The target is the sulfur relay protein TusB/DsrH from Spongiibacter.

Target sequence: MTLHILQTRQSLQRALPAIAAEDCLLLLADACYLALSDTLPKSHSVYALTDDAILRGITLPDTISGIDMAEFVELSGQHTHSASW

Starting nanobody (VHH), numbered sequentially along the chain: QVQLQESGGGLVQAGGSLRLSCAASGYTSGIDIMGWYRQAPGKEREFVAAIDYDGTTYYADSVKGRFTISRDNAKNTVYLQMNSLKPEDTAVYYCAAEETGEPTYIYWGQGTQVTVSS

A model of the two together, with the target as the first chain:
Amino acid sequence: MTLHILQTRQSLQRALPAIAAEDCLLLLADACYLALSDTLPKSHSVYALTDDAILRGITLPDTISGIDMAEFVELSGQHTHSASW
Amino acid sequence: QVQLQESGGGLVQAGGSLRLSCAASGYTSGIDIMGWYRQAPGKEREFVAAIDYDGTTYYADSVKGRFTISRDNAKNTVYLQMNSLKPEDTAVYYCAAEETGEPTYIYWGQGTQVTVSS
């Protein structure tokens, strides 16, 4: 089970071929703009760092779970692998 | 230091159109994402639209279908075409930009007033 960390708006397209069925996505920084588009896979759990969304004035849809830095650390520890894109 | 200059605001009747412009200068590493925010009196600043360097656009739900964002990369200038304006669109509109490689800092313009009369 891999946590895919997306840091830019372009990160999703690079990550898509590597996302397995049980993997999760985390939106950081400018990748939070992806929450405003319909391009995220609906079959996977998607998280976003709340501070990064707030900085950009983005209201996260119900399909995306906002997390803080402590929850991010916890989420990273729960996955055997992480990949940054 | 990045500087942003907005123009194009004004008074318009409901149902009318306005086009805002914002030019960036003073950057060292280029400008990545550019966008527009707005703030009505007594309200928090809210996101309106953004466009990245490759032309991908993002819109708040409240403006989808009425507003169109675009940019001229050679001039590092962003535009907001606002159609079918409503009194609820009345606000100060702020240009925002992020310098390439600095995604944690947003530069802001001074704002331009848009007033939509009923």

All structures and effects on binding described here are computed predictions, and none has been tested experimentally.

## Step 1: Ile106 to Arg

The first replacement is Ile106 to Arg in the binder's CDR3. The starting design has no reliable placement on the target, so Ile106 has no known partners. The variant scores below the start. Its placement is also uncertain, leaving no contacts to explain why.

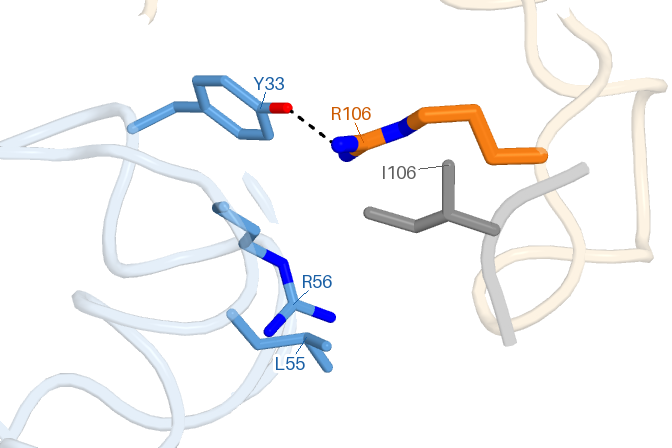
Ile106 to Arg with target Tyr33, Leu55 and Arg56, showing the old side chain in gray, the new one in orange and target residues in blue. Each close-up shows one of several predicted models, with close polar atoms joined by dashes; only those that persist from model to model count as bonds in the text.

## Step 2: Asp32 to Asn

In CDR1, Asp32 to Asn removes a negative charge from another residue without defined contacts. Predicted affinity is essentially unchanged. The binding mode remains unresolved, and the start stays the running best.

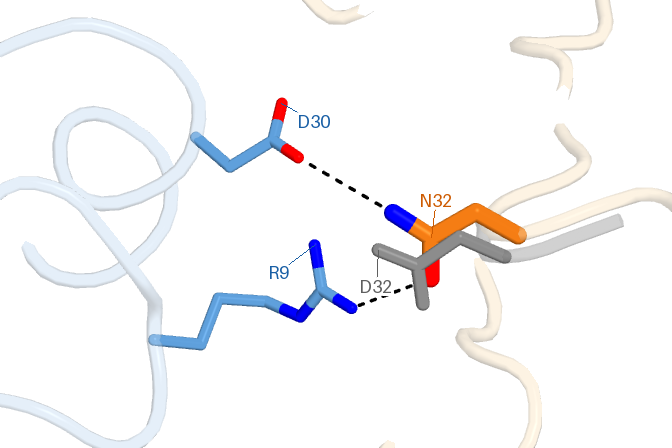
Asp32 to Asn, shown with target Arg9 and Asp30.

## Step 3: Glu98 to Asp

Glu98 to Asp shortens an acidic CDR3 side chain whose partners are still unknown. The predicted effect is negative. The shorter reach may matter, but there is no dependable pose to confirm it.

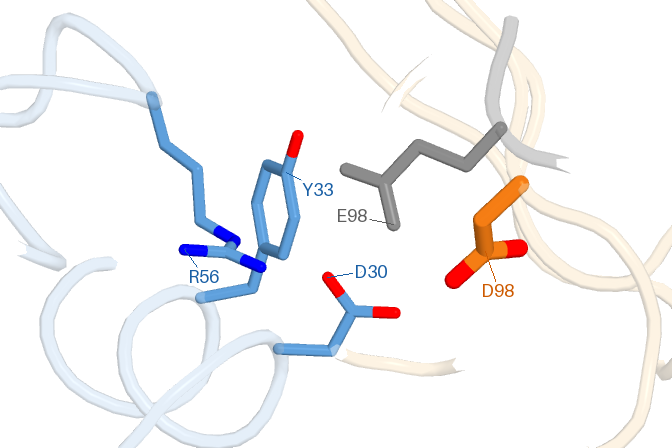
Glu98 to Asp, shown with target Asp30, Tyr33 and Arg56.

## Step 4: Asp54 to Thr

Asp54 to Thr puts a neutral, branched residue in CDR2, where the aspartate has no assignable contacts. The variant scores level with the start and still lacks a clear placement.

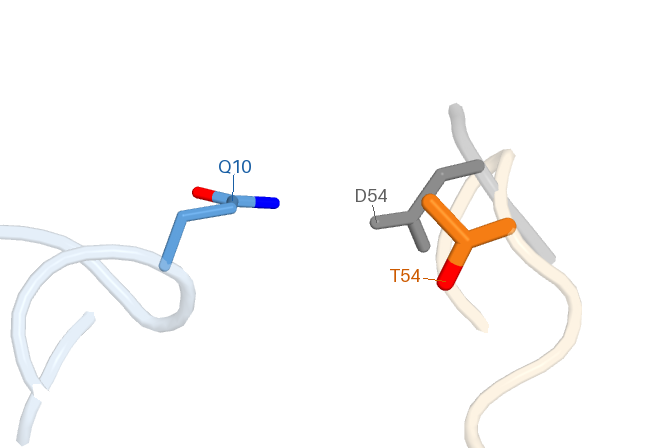
Asp54 to Thr, shown with target Gln10.

## Step 5: Asp54 to Asn

At the same position, Asp54 to Asn drops the charge while keeping the shape. Again, predicted affinity hardly moves. No pose emerges, and the two results suggest that this charge matters little in the starting design.

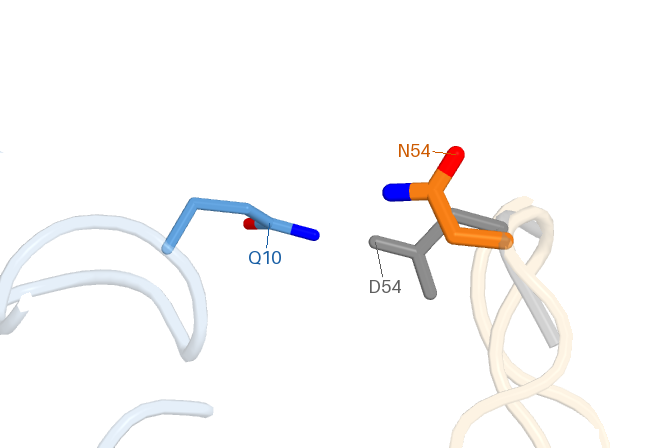
Asp54 to Asn, shown with target Gln10.

## Step 6: Thr104 to Asn

Thr104 to Asn exchanges a CDR3 hydroxyl, with no established partner, for an amide. This is predicted to stabilize the complex, and the variant becomes the running best.

The nanobody now has a credible pose, with Asn104 resting against target Leu55 and hydrogen bonding to target Arg56. The amide reaches farther than threonine's hydroxyl, which may help anchor the loop.

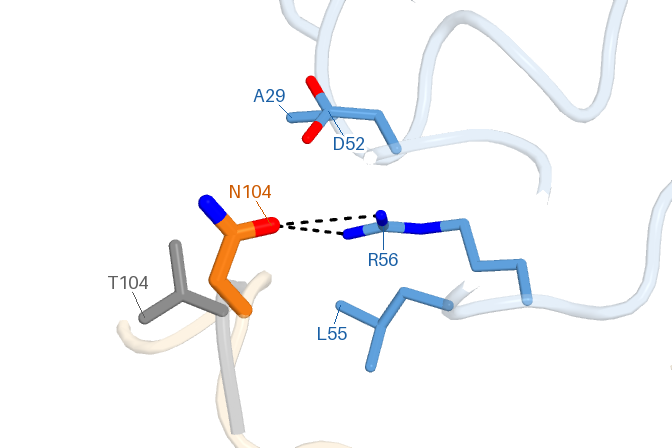
Thr104 to Asn, shown with target Ala29, Asp52, Leu55 and Arg56.

## Step 7: Ile106 to Val

With Asn104 in place, binder Ile106 packs against target Leu55, and Ile106 to Val trims it by one carbon. Predicted affinity decreases. The pose becomes uncertain again, perhaps because valine is too short to maintain that contact.

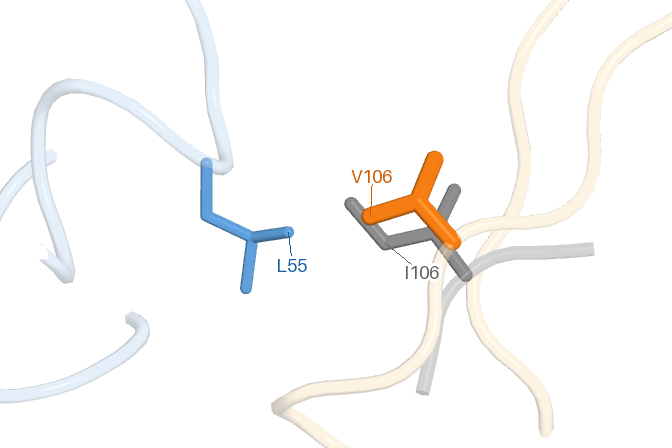
Ile106 to Val, shown with target Leu55.

## Step 8: Glu98 to Tyr

Binder Glu98 forms a salt bridge with target Arg56 while lying near the like-charged target Asp30. Glu98 to Tyr substitutes a neutral ring, and it scores below the running best.

No reliable pose survives. Losing the salt bridge probably outweighs any relief from repulsion. Since aspartate also fares worse, both length and charge seem to count here.

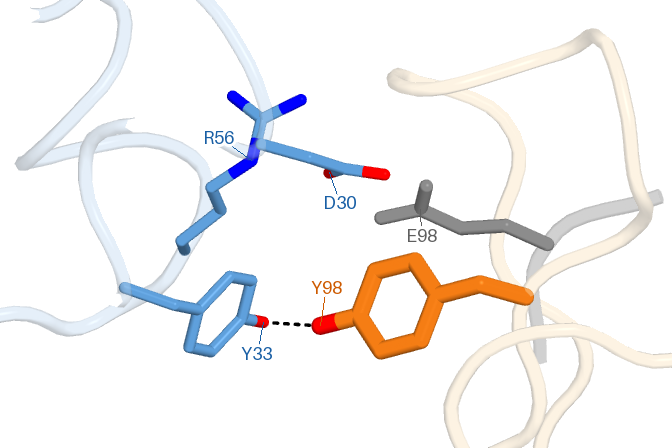
Glu98 to Tyr, shown with target Asp30, Tyr33 and Arg56.

## Step 9: Pro103 to Lys

Pro103 to Lys changes a CDR3 residue whose backbone hydrogen bonds to target Arg56. The predicted effect is neutral, so proline stays.

Lys103 bonds to target Gln7 instead, and binder Asn104 gains a hydrogen bond to target Asp52. These gains may simply offset the loss of the old bond and of proline's rigidity.

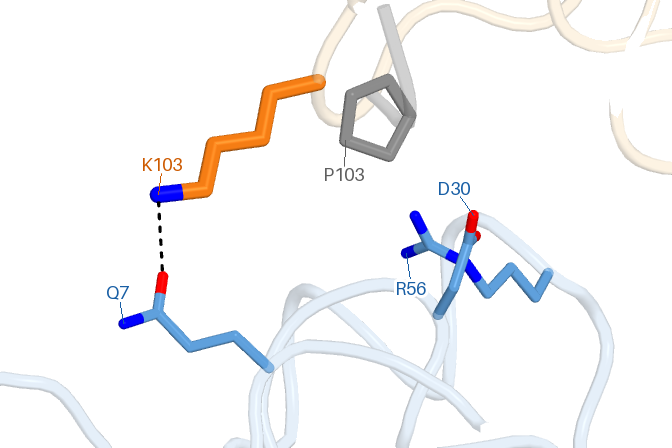
Pro103 to Lys, shown with target Gln7, Asp30 and Arg56.

## Step 10: Tyr58 to Ala

In CDR2, Tyr58 lies against target Arg9, Tyr33 and Leu36. Tyr58 to Ala cuts it back to a methyl group. Predicted affinity decreases sharply. The model can no longer place the nanobody reliably, suggesting that the ring supplies essential packing.

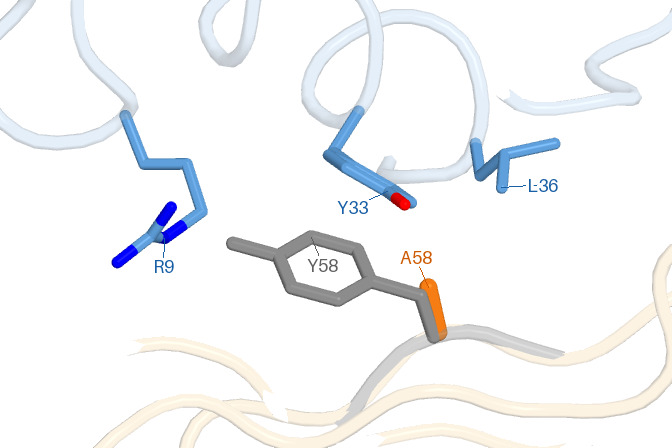
Tyr58 to Ala, overlaid on the earlier design's pose with target Arg9, Tyr33 and Leu36.

## Step 11: Tyr58 to Arg

Tyr58 to Arg offers those same target residues a long, positive side chain. It scores far below the running best, again without a settled pose. Arginine probably cannot reproduce the ring's packing, and target Arg9 may repel it.

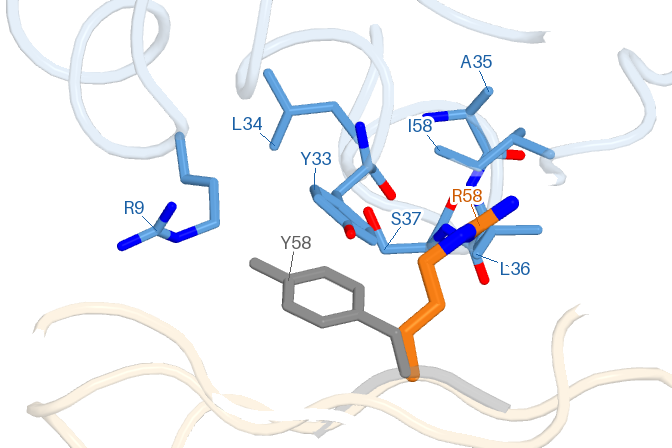
Tyr58 to Arg, overlaid on the earlier design's pose with target residues including Arg9, Tyr33 and Leu36.

## Step 12: Asp52 to Glu

The binder's Asp52, in CDR2, packs against target Arg9 and forms a salt bridge with it. Asp52 to Glu lengthens the side chain. Predicted affinity stays about the same, and aspartate is retained.

Glutamate keeps both interactions, presumably because the flexible arginine can accommodate either length.

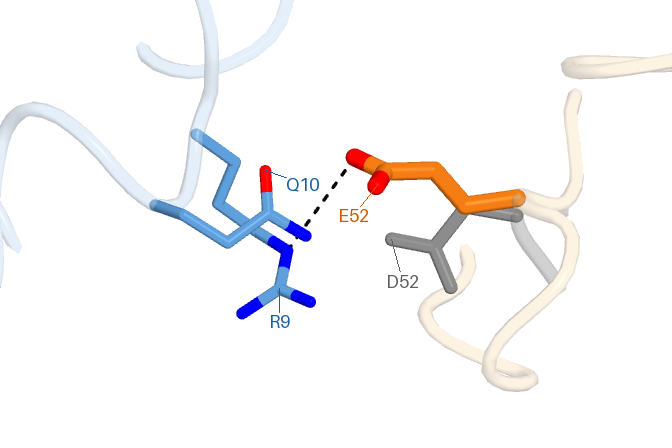
Asp52 to Glu, shown with target Arg9 and Gln10.

## Step 13: Ile33 to Phe

Binder Ile33, in CDR1, touches target Arg9 and Tyr33. Ile33 to Phe places an aromatic ring there. The predicted effect is strongly positive, making this the running best.

Phe33 has the same partners, but the nanobody shifts. Binder Phe47 trades packing on target Gly57 for a backbone-to-backbone hydrogen bond with it. Binder Thr57 gains a backbone hydrogen bond to target Ser37, and binder Tyr58 now reaches target Leu34. Meanwhile, binder Asp32 escapes the like charge of target Asp30, and binder Tyr37 stops packing on target Arg56.

A flat ring suits both arginine and tyrosine as neighbors, and it likely seats the whole interface better.

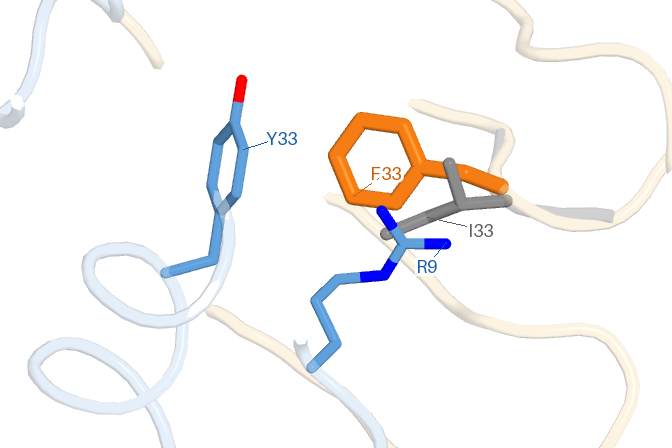
Ile33 to Phe with target Arg9 and Tyr33, the old binder overlaid on the new pose.

## Step 14: Phe33 to Tyr

Phe33 to Tyr adds a hydroxyl to the ring lying against target Arg9 and Tyr33. This is predicted to destabilize the complex severely. The pose is no longer dependable, possibly because the hydroxyl finds neither room nor a hydrogen bond partner.

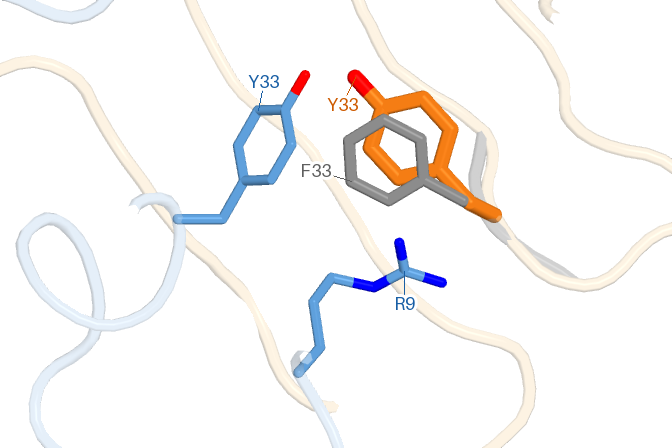
Phe33 to Tyr, overlaid on the earlier design's pose with target Arg9 and Tyr33.

## Step 15: Tyr58 to Trp

Binder Tyr58 now contacts target Arg9, Tyr33, Leu34 and Ser37, and Tyr58 to Trp enlarges its ring system. The variant scores far below the running best and has no clear placement. Alongside the alanine and arginine results, this suggests a site that needs tyrosine's particular shape.

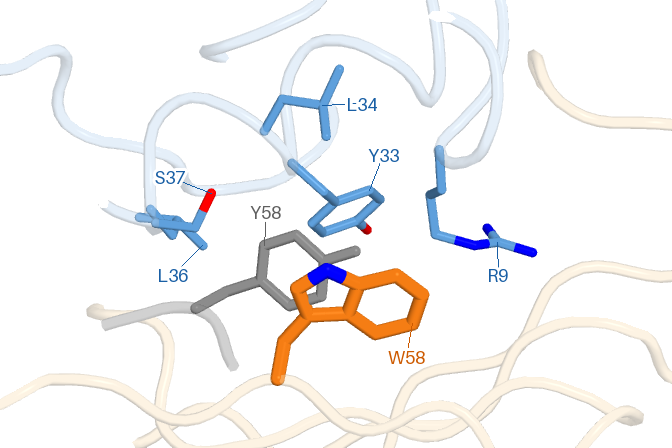
Tyr58 to Trp, shown with target Arg9, Tyr33, Leu34, Leu36 and Ser37.

## Step 16: Ile106 to Arg

Ile106 to Arg now goes into a binder carrying Asn104 and Phe33, where Ile106 makes no consistent contact with the target. Predicted affinity increases, and this becomes the running best.

Arg106 hydrogen bonds to target Tyr33, apparently outweighing its proximity to the positive target Arg9 and the loss of binder Tyr37's bond to the backbone of target Arg56. The same replacement scores below the start in step 1, so its value probably depends on a pose that brings a partner within reach.

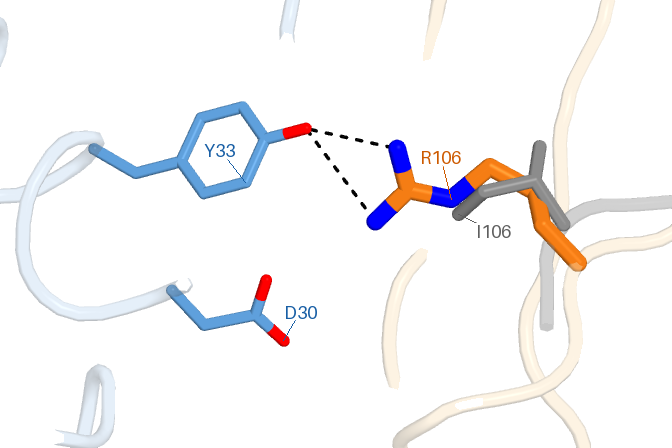
Ile106 to Arg, shown with target Asp30 and Tyr33.

## Step 17: Phe33 to Ile

Phe33 to Ile restores the original residue against target Arg9 and Tyr33 while keeping Arg106. The predicted effect is strongly negative, so phenylalanine stays.

Isoleucine touches the same partners, but the pose shifts. The backbone bonds to target Gly57 and Ser37 disappear, as does binder Tyr58's contact with target Leu34. Binder Asp32 again approaches target Asp30, while binder Tyr37 regains its packing and hydrogen bond with target Arg56. This near mirror image of step 13 supports the idea that Phe33 sets the pose.

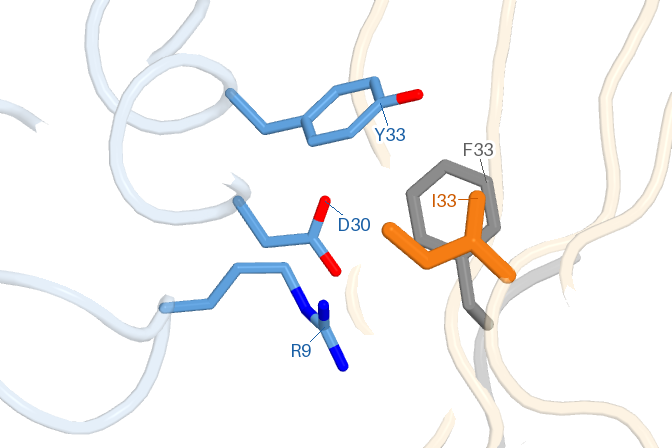
Phe33 to Ile, shown with target Arg9, Asp30 and Tyr33.

## The final design

The best design overall comes from step 16 and combines Ile33 to Phe, Thr104 to Asn and Ile106 to Arg. It scores far above the start, with a confidently modeled interface.

Final sequence: QVQLQESGGGLVQAGGSLRLSCAASGYTSGIDFMGWYRQAPGKEREFVAAIDYDGTTYYADSVKGRFTISRDNAKNTVYLQMNSLKPEDTAVYYCAAEETGEPNYRYWGQGTQVTVSS

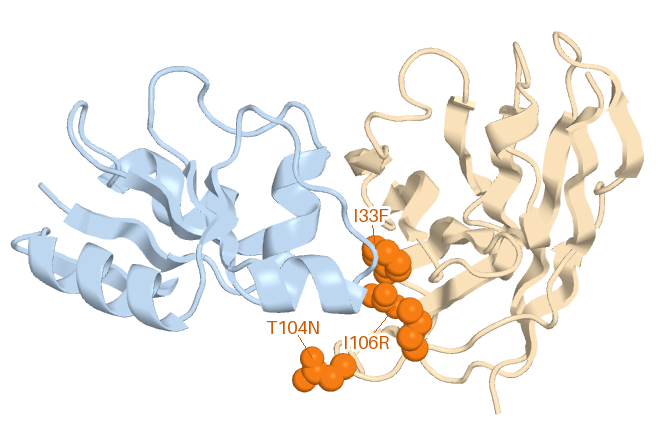
The whole final complex, with the target in pale blue, the binder in pale orange and side chains that differ from the start as orange spheres.

## What this target wants

The predictions favor aromatic packing against target Arg9 and Tyr33, supplied by phenylalanine at binder position 33 and tyrosine at 58. They also favor acidic residues around target Arg9, which forms salt bridges with binder Asp32, Asp52 and Glu98. In the earlier pose, glutamate serves about as well at 52.

Around this core, binder Arg106 and framework Tyr37 hydrogen bond to target Tyr33. Framework Phe47 packs on target Tyr33 and Leu36, and framework Asp61 on target Pro61. Backbone hydrogen bonds link binder Phe47, Thr57 and Tyr59 to target Gly57, Ser37 and Leu36, respectively. Binder Asn104 helps establish the first pose but is not among the final contacts.

The replacements to avoid, by these predictions, are Ile or Tyr at binder position 33, Ala, Arg or Trp at 58, and Asp or Tyr at 98. Position 106 depends on context: valine is disfavored where isoleucine packs on target Leu55, and arginine is favored in the pose that lets it reach target Tyr33.